Antibody substitutions at the sheet of BlaR1

The most distinctive residue of this site is a tyrosine on a beta strand, touched by both chains of the starting antibody Fv. It belongs to the target, the beta-lactamase regulatory sensor-transducer BlaR1 from Bacillales. All structures and outcomes here are computed predictions, plausible but not checked by measurement.

Target: MIKKNEKYELYGKTGTGIVNGKYNNGWFVGYVITNHDKYYFATHLSDGNPSGKNAELISEKILKEMGVLNGQ

Starting design: VH: DVQLVESGGGLVQPGGSRKLSCAASGFTFSDYRMHWVRQAPEKGLEWVAYIGIGGGNKYYADTVKGRFTISRDNPKNTLFLQMTSLRSEDTAMYYCARENYDEDVMALAMDVWGAGTTVTVSS VL: DIQLTQSPASLAVSLGQRVTISCRASESVTIFGMKFLQWYQQKPGQPPKLLIYAASNLHSGVPARFSGSGSGTDFSLNIHPVEEDDIAMYFCQQNFKYPYTFGGGTKLEIK

Predicted structure:
Amino acid sequence: MIKKNEKYELYGKTGTGIVNGKYNNGWFVGYVITNHDKYYFATHLSDGNPSGKNAELISEKILKEMGVLNGQ
Amino acid sequence: DVQLVESGGGLVQPGGSRKLSCAASGFTFSDYRMHWVRQAPEKGLEWVAYIGIGGGNKYYADTVKGRFTISRDNPKNTLFLQMTSLRSEDTAMYYCARENYDEDVMALAMDVWGAGTTVTVSS
Amino acid sequence: DIQLTQSPASLAVSLGQRVTISCRASESVTIFGMKFLQWYQQKPGQPPKLLIYAASNLHSGVPARFSGSGSGTDFSLNIHPVEEDDIAMYFCQQNFKYPYTFGGGTKLEIK
Repeated sequence: MIKKNEKYELYGKTGTGIVNGKYNNGWFVGYVITNHDKYYFATHLSDGNPSGKNAELISEKILKEMGVLNGQ
Repeated sequence: DVQLVESGGGLVQPGGSRKLSCAASGFTFSDYRMHWVRQAPEKGLEWVAYIGIGGGNKYYADTVKGRFTISRDNPKNTLFLQMTSLRSEDTAMYYCARENYDEDVMALAMDVWGAGTTVTVSS
Repeated sequence: DIQLTQSPASLAVSLGQRVTISCRASESVTIFGMKFLQWYQQKPGQPPKLLIYAASNLHSGVPARFSGSGSGTDFSLNIHPVEEDDIAMYFCQQNFKYPYTFGGGTKLEIK
């Protein structure tokens, strides 16, 4: 479990591929549980700063913008 | 010694009310999702409701929605099921269950069950 | 709602034989390699006991003669060799989406 609070529980795993000492790809796979539903997601980055941590942060931002993480 | 103990069952008339309790011990109760599952005599298992870790996330089976309320008192390590407008089809053994997370496979499962408490709705 | 159909509804086998119990979901309970299907054992007069979670993972303390497999909509519980202690009802259960649902159960007897 990555995060929990009164509104949601976020579960998932990250992964970071490293090639020649540089991040090559990042992924975050998981699901979030709210009052009404479970939301499943997978995020893959291959450009920019493609770490698993950045894949996680981007996923959380998208879920927040969709209103999933607070019922918004 | 992980344990769940249900109480509060018994005989009740149709339209009546009853509050079930589930006392937890041997683990950090506030870290776990909790469920009620029931089993009518000589029948299968029916999921009733869940409550999330903080007590704000709740979901009910359609068969009990609007009549049953799940709640928890984390300081007292106790799960509750408030039942109202009881019907004969609510007659069952009621189990409380803990749902645990295995992060290696990202899986949730009901890994600890109580022995159950029986509610009988009869005129 | 996701319906789970178990088969057979009951069976009787000799000690040492292999048992395969089937569970079919009305829609997939697998996504991104995650499988949301559990198996429970219920002995007479007892509460359910978790056997297998996420289709194929043995719960702690469950004998290795139990195994699970499957993905998508089709799952199996396998018991080999069957022992007298295995007389019970077996239920599959999904937690892919709410409401959680159980299969109708399979009764295992020793003949």

Numbering is sequential along each chain. Binder residues are labelled heavy-chain or light-chain, and all others are the target's, including that tyrosine, Tyr31. Each design is made from and compared with the working design, the best so far.

The first substitution is heavy-chain M106W in CDR-H3. The methionine lies against target Gly12, Lys13 and Val29, and its backbone hydrogen bonds to Tyr31. Computed binding goes down sharply, and the complex has no reliable arrangement. A flexible methionine can probably follow this surface where a broad, rigid indole cannot.

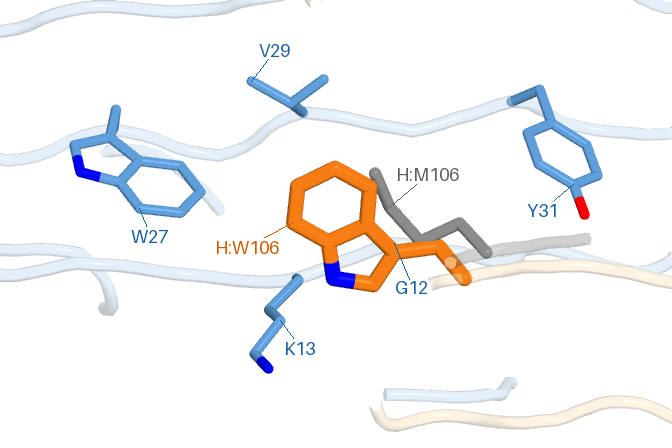
Heavy-chain M106W near target Gly12, Lys13, Val29 and Tyr31, with the old side chain gray, the new one orange and target residues blue. These views use one predicted model apiece and draw its polar contacts as dashes; some don't hold up in repeat predictions, and the text doesn't count them.

Heavy-chain L108Y, in the same loop, replaces a leucine resting against target Tyr11 and Tyr31. Again computed binding goes down a long way. No trustworthy structure shows the new contacts, but the space beside these two rings may be too tight for a third.

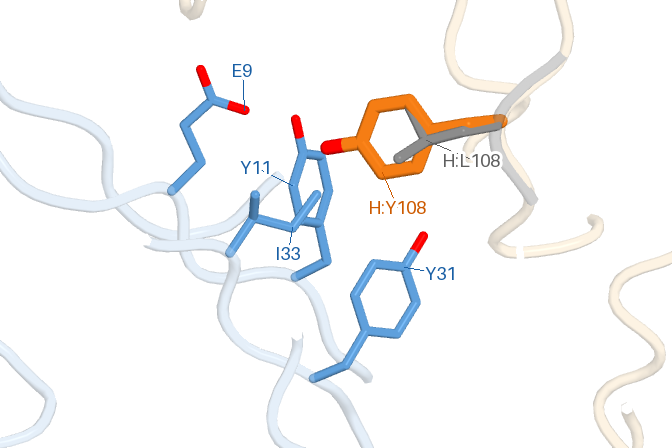
Heavy-chain L108Y, laid onto the earlier design's pose, with target Glu9, Tyr11, Tyr31 and Ile33.

Light-chain Y98Q changes a CDR-L3 tyrosine that leans on target Asp37. Computed binding goes up, and this becomes the working design. Glutamine keeps that contact and adds a hydrogen bond to the Lys38 backbone, so a slim amide seems to suit this polar loop. CDR-H2 also adjusts: heavy-chain Gly56 and Asn57 gain backbone hydrogen bonds to target Asn35 and Glu6 respectively, while heavy-chain Tyr50 trades its bond to Thr34 for contact with Ile33.

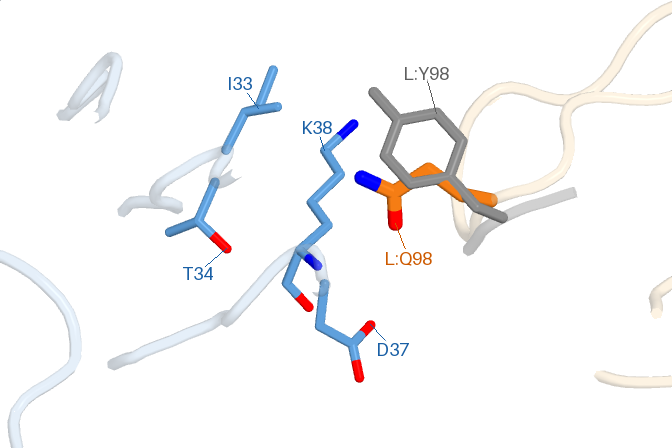
Light-chain Y98Q beside target Thr34, Asp37 and Lys38.

Heavy-chain E103R comes together with light-chain F32D. The glutamate only grazes target Lys13, whereas the CDR-L1 phenylalanine sits against Val29, Tyr40, Phe41 and Ala42. Computed binding goes down steeply, with no dependable placement of the antibody. Putting a carboxylate on that hydrophobic patch is probably costly, though arginine near Lys13 could also contribute.

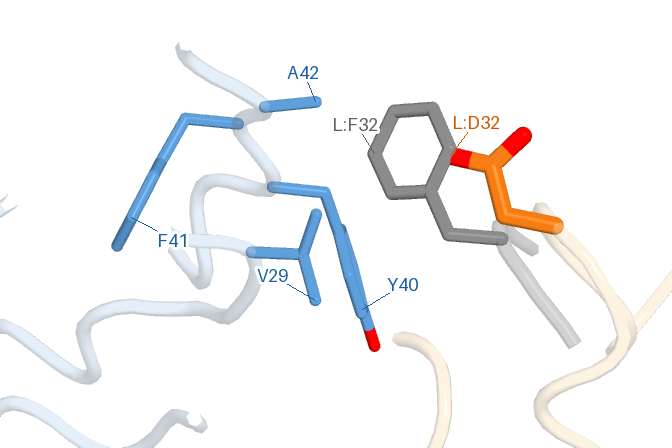
Light-chain F32D with target Val29, Tyr40, Phe41 and Ala42.

In CDR-H2, heavy-chain Y59M swaps a ring that touches target Asn35 and His36. Computed binding is about level, and the working design stays. Methionine keeps only the His36 contact, and light-chain Gln98 loses its bond to Lys38. The ring appears dispensable here.

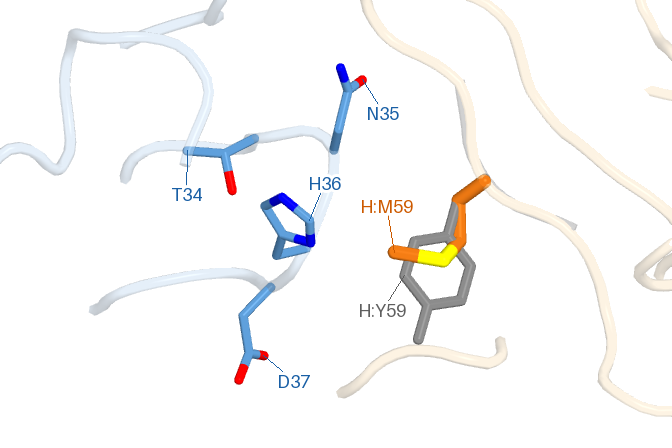
Heavy-chain Y59M next to target Asn35 and His36.

Heavy-chain G52V adds a side chain where CDR-H2 just brushes target Glu9. This time computed binding goes down. Valine does settle against Glu9, but heavy-chain Gly56 loses its hydrogen bond to Asn35, and heavy-chain Asn57 loses those to Glu6 and Ile33. The added bulk likely displaces the loop, costing more than the new contact repays.

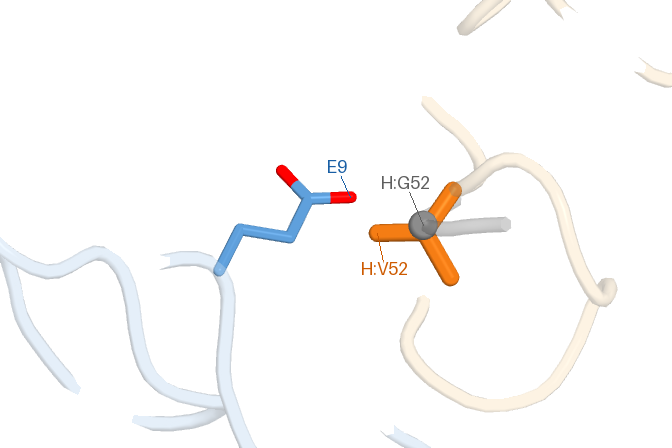
Heavy-chain G52V and target Glu9.

Heavy-chain Y101L alters a CDR-H3 tyrosine lying against target Ile2 and Tyr11. Computed binding goes down. Leucine finds no lasting contact, while heavy-chain Asp104 loses its backbone bond to Lys13 and heavy-chain Leu108 comes off Tyr31. The ring may both reach the target and brace the loop.

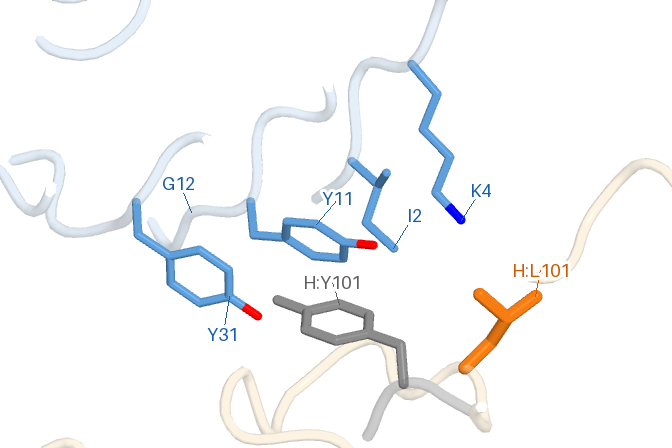
Heavy-chain Y101L near target Ile2 and Tyr11.

Light-chain Y100I replaces a CDR-L3 tyrosine that only skims target Ile33 and Lys38. There is little change in computed binding, so the substitution is not kept. Isoleucine makes no steady contact, which fits a peripheral position. Light-chain Gln98 also loses its Asp37 and Lys38 contacts, and why that costs so little is unclear.

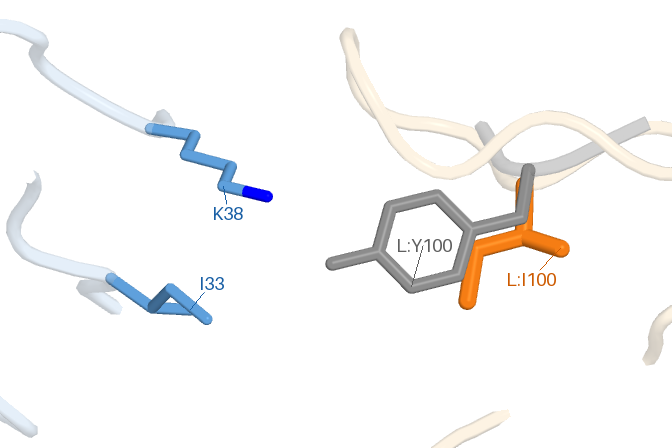
Light-chain Y100I with target Ile33 and Lys38.

Heavy-chain Y101I and D104Y change the ring on target Ile2 and Tyr11 along with the aspartate whose backbone bonds to Lys13. With this pair, computed binding goes down. The new tyrosine preserves the backbone bond, but isoleucine has no stable hold on the target. That echoes the leucine result, although D104Y may share the cost.

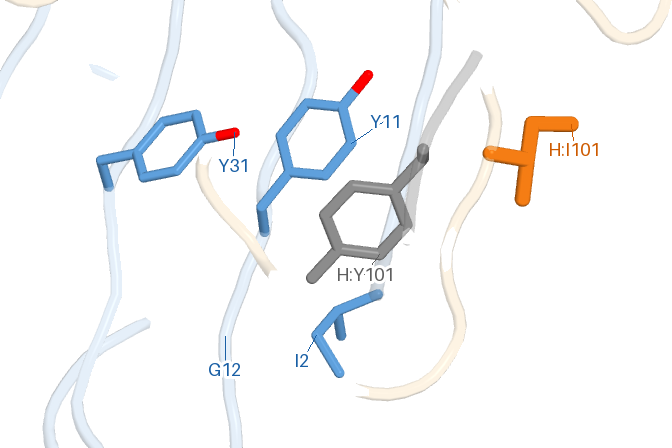
Heavy-chain Y101I near target Ile2 and Tyr11.

The next design combines heavy-chain N57Y and light-chain M34Q. The asparagine hydrogen bonds to the backbones of target Glu6 and Ile33 and touches Thr34, while the CDR-L1 methionine covers Gly30 and Tyr31. Computed binding goes down heavily, and the predicted arrangement is uncertain. Tyrosine could crowd the target's loops, or glutamine could be too polar for the sheet; the pair cannot tell us which.

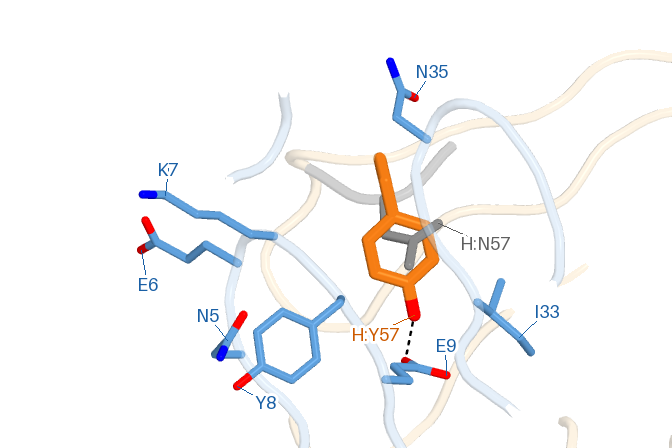
Heavy-chain N57Y among target Glu6, Ile33 and Asn35.

Heavy-chain G56R and Y101T replace the glycine whose backbone bonds to target Asn35 and the ring on Ile2 and Tyr11. By a wide margin, computed binding goes down, leaving no credible structure. Threonine is probably too short to replace the ring, and arginine may disturb a turn that favors glycine.

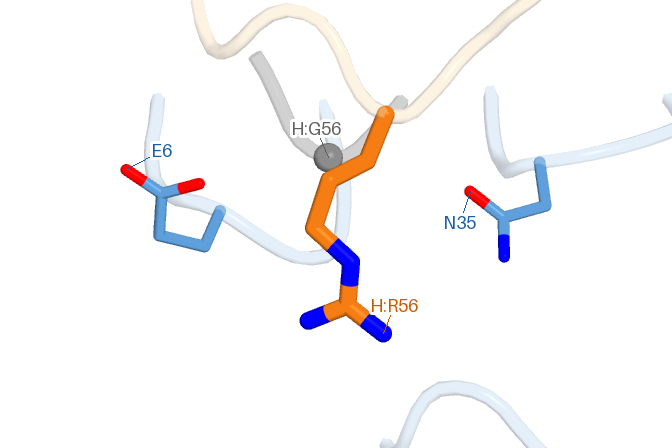
Heavy-chain G56R beside target Glu6 and Asn35.

Heavy-chain I53A trims a CDR-H2 residue that touches target Lys4 and bonds through its backbone to Glu9. Computed binding goes up, and the alanine joins light-chain Gln98 in the working design. The Lys4 contact disappears and the Glu9 bond remains, while heavy-chain Asn57 exchanges its Thr34 contact for a hydrogen bond to Asn35. A smaller side chain may let the loop sit more comfortably on this charged surface.

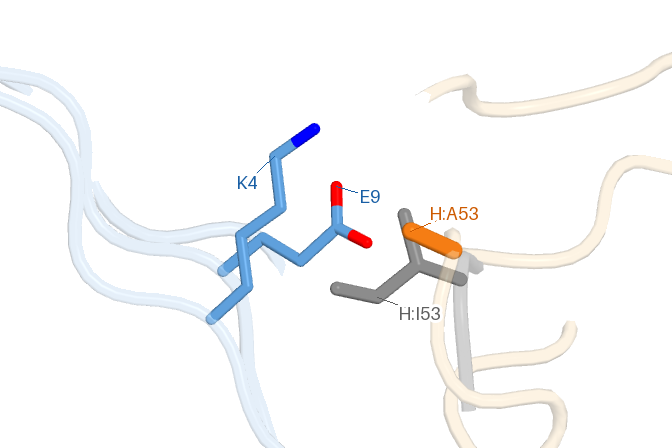
Heavy-chain I53A with target Lys4 and Glu9.

Heavy-chain G52K and L108F enlarge the glycine at the fringe of target Glu9 and the leucine on Tyr11 and Tyr31. Computed binding goes down greatly, and the antibody cannot be placed with confidence. Lysine could in principle pair with Glu9, but both positions have already resisted larger side chains, so crowding at either is plausible.

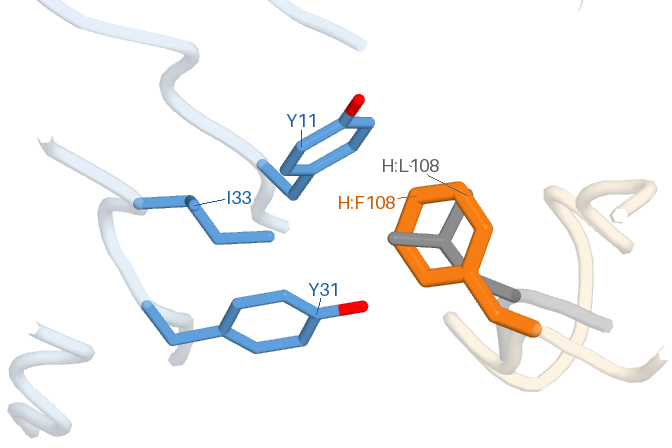
Heavy-chain L108F with target Tyr11, Tyr31 and Ile33.

Heavy-chain Y101Q puts an amide in place of the ring on target Ile2 and Tyr11. Here computed binding goes down sharply. Glutamine makes no persistent contact, heavy-chain Asp104 loses its bond to Lys13, and heavy-chain Arg33 and Asn57 both lose contacts with Ile33. Since aliphatic and polar replacements alike fall short, the tyrosine's large, flat surface is probably what matters.

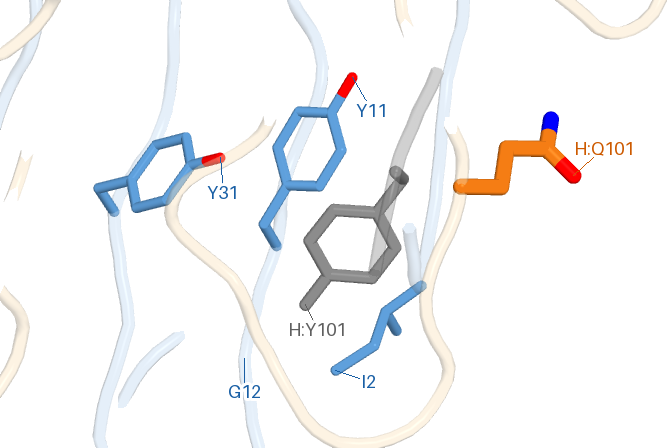
Heavy-chain Y101Q near target Ile2 and Tyr11.

Heavy-chain Y50F is paired with light-chain N95D. The CDR-H2 tyrosine rests on target Ile33, and the CDR-L3 asparagine bonds through its backbone to Lys38. Computed binding goes up, and both enter the working design. Phenylalanine stays on Ile33, while aspartate keeps the backbone bond and adds a salt bridge to Lys38. Light-chain Gln98 shifts its hydrogen bonding from Lys38 to the Thr34 and His36 backbones. The charge pair is an appealing explanation, but neither substitution is tested alone.

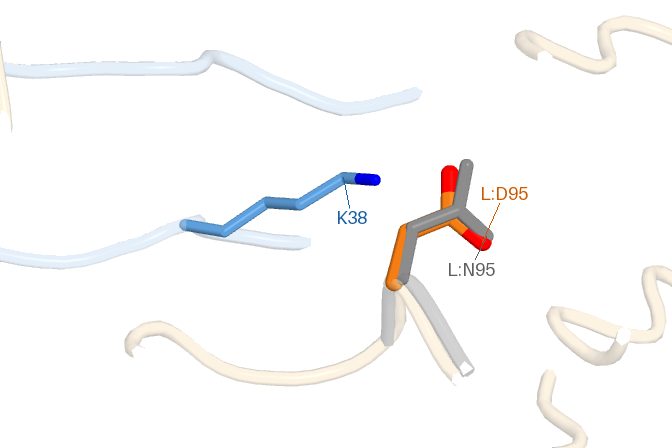
Light-chain N95D and target Lys38.

Light-chain Q98K replaces the glutamine that bonds to the target's Thr34 and His36 backbones and touches Asp37. Computed binding goes down. Lysine bonds to the Thr34 and Asp37 backbones but forms no salt bridge with Asp37, and heavy-chain Tyr59 comes away from Asn35 and His36. A neutral amide seems a better fit than a charge left without a partner.

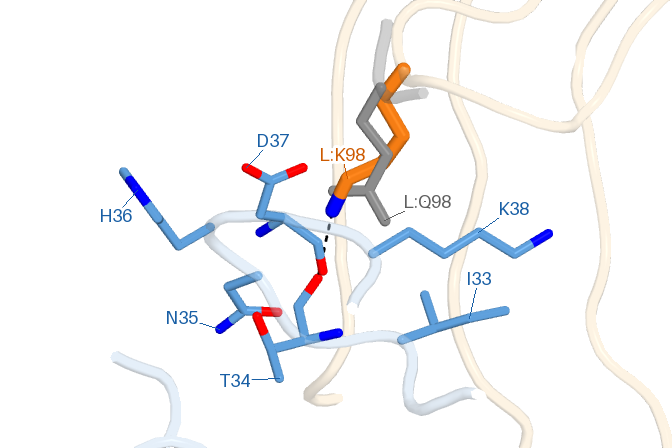
Light-chain Q98K along target Thr34, His36 and Asp37.

The best design overall carries heavy-chain Y50F and I53A with light-chain N95D and Y98Q. Its computed binding is far above that of the starting design, and its interface is predicted with confidence.

Final design: VH: DVQLVESGGGLVQPGGSRKLSCAASGFTFSDYRMHWVRQAPEKGLEWVAFIGAGGGNKYYADTVKGRFTISRDNPKNTLFLQMTSLRSEDTAMYYCARENYDEDVMALAMDVWGAGTTVTVSS VL: DIQLTQSPASLAVSLGQRVTISCRASESVTIFGMKFLQWYQQKPGQPPKLLIYAASNLHSGVPARFSGSGSGTDFSLNIHPVEEDDIAMYFCQQDFKQPYTFGGGTKLEIK

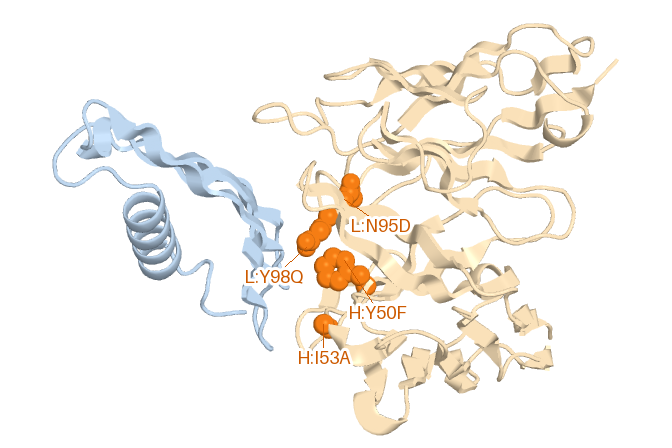
The whole final complex, with the target pale blue, the binder pale orange and side chains that differ from the start as orange spheres.

On the target's sheet, the predictions favor closely fitted hydrophobic side chains: heavy-chain Tyr101 on Ile2 and Tyr11, flexible heavy-chain Met106 by Gly12, Lys13 and Tyr31, and compact heavy-chain Leu108 on Tyr11 and Tyr31. Light-chain Phe32, Met34, Phe36 and Phe96 cover the face around Tyr31 and Tyr40, though none is tested singly.

Toward the target's loops, they favor small or polar residues: heavy-chain Gly52 and Ala53 by Glu9, heavy-chain Gly56 and Asn57 by Glu6 and Asn35, and neutral light-chain Gln98 along the backbone from Thr34 to Asp37. The final model also pairs heavy-chain Arg33 with Glu9 and light-chain Asp95 with Lys38. Heavy-chain 59 and light-chain 100 appear tolerant. The predictions argue against large rings at heavy-chain 106 and 108, bulk at heavy-chain 52, losing the ring at heavy-chain 101 and lysine at light-chain 98, and less certainly against polar substitutions in the hydrophobic residues of CDR-L1.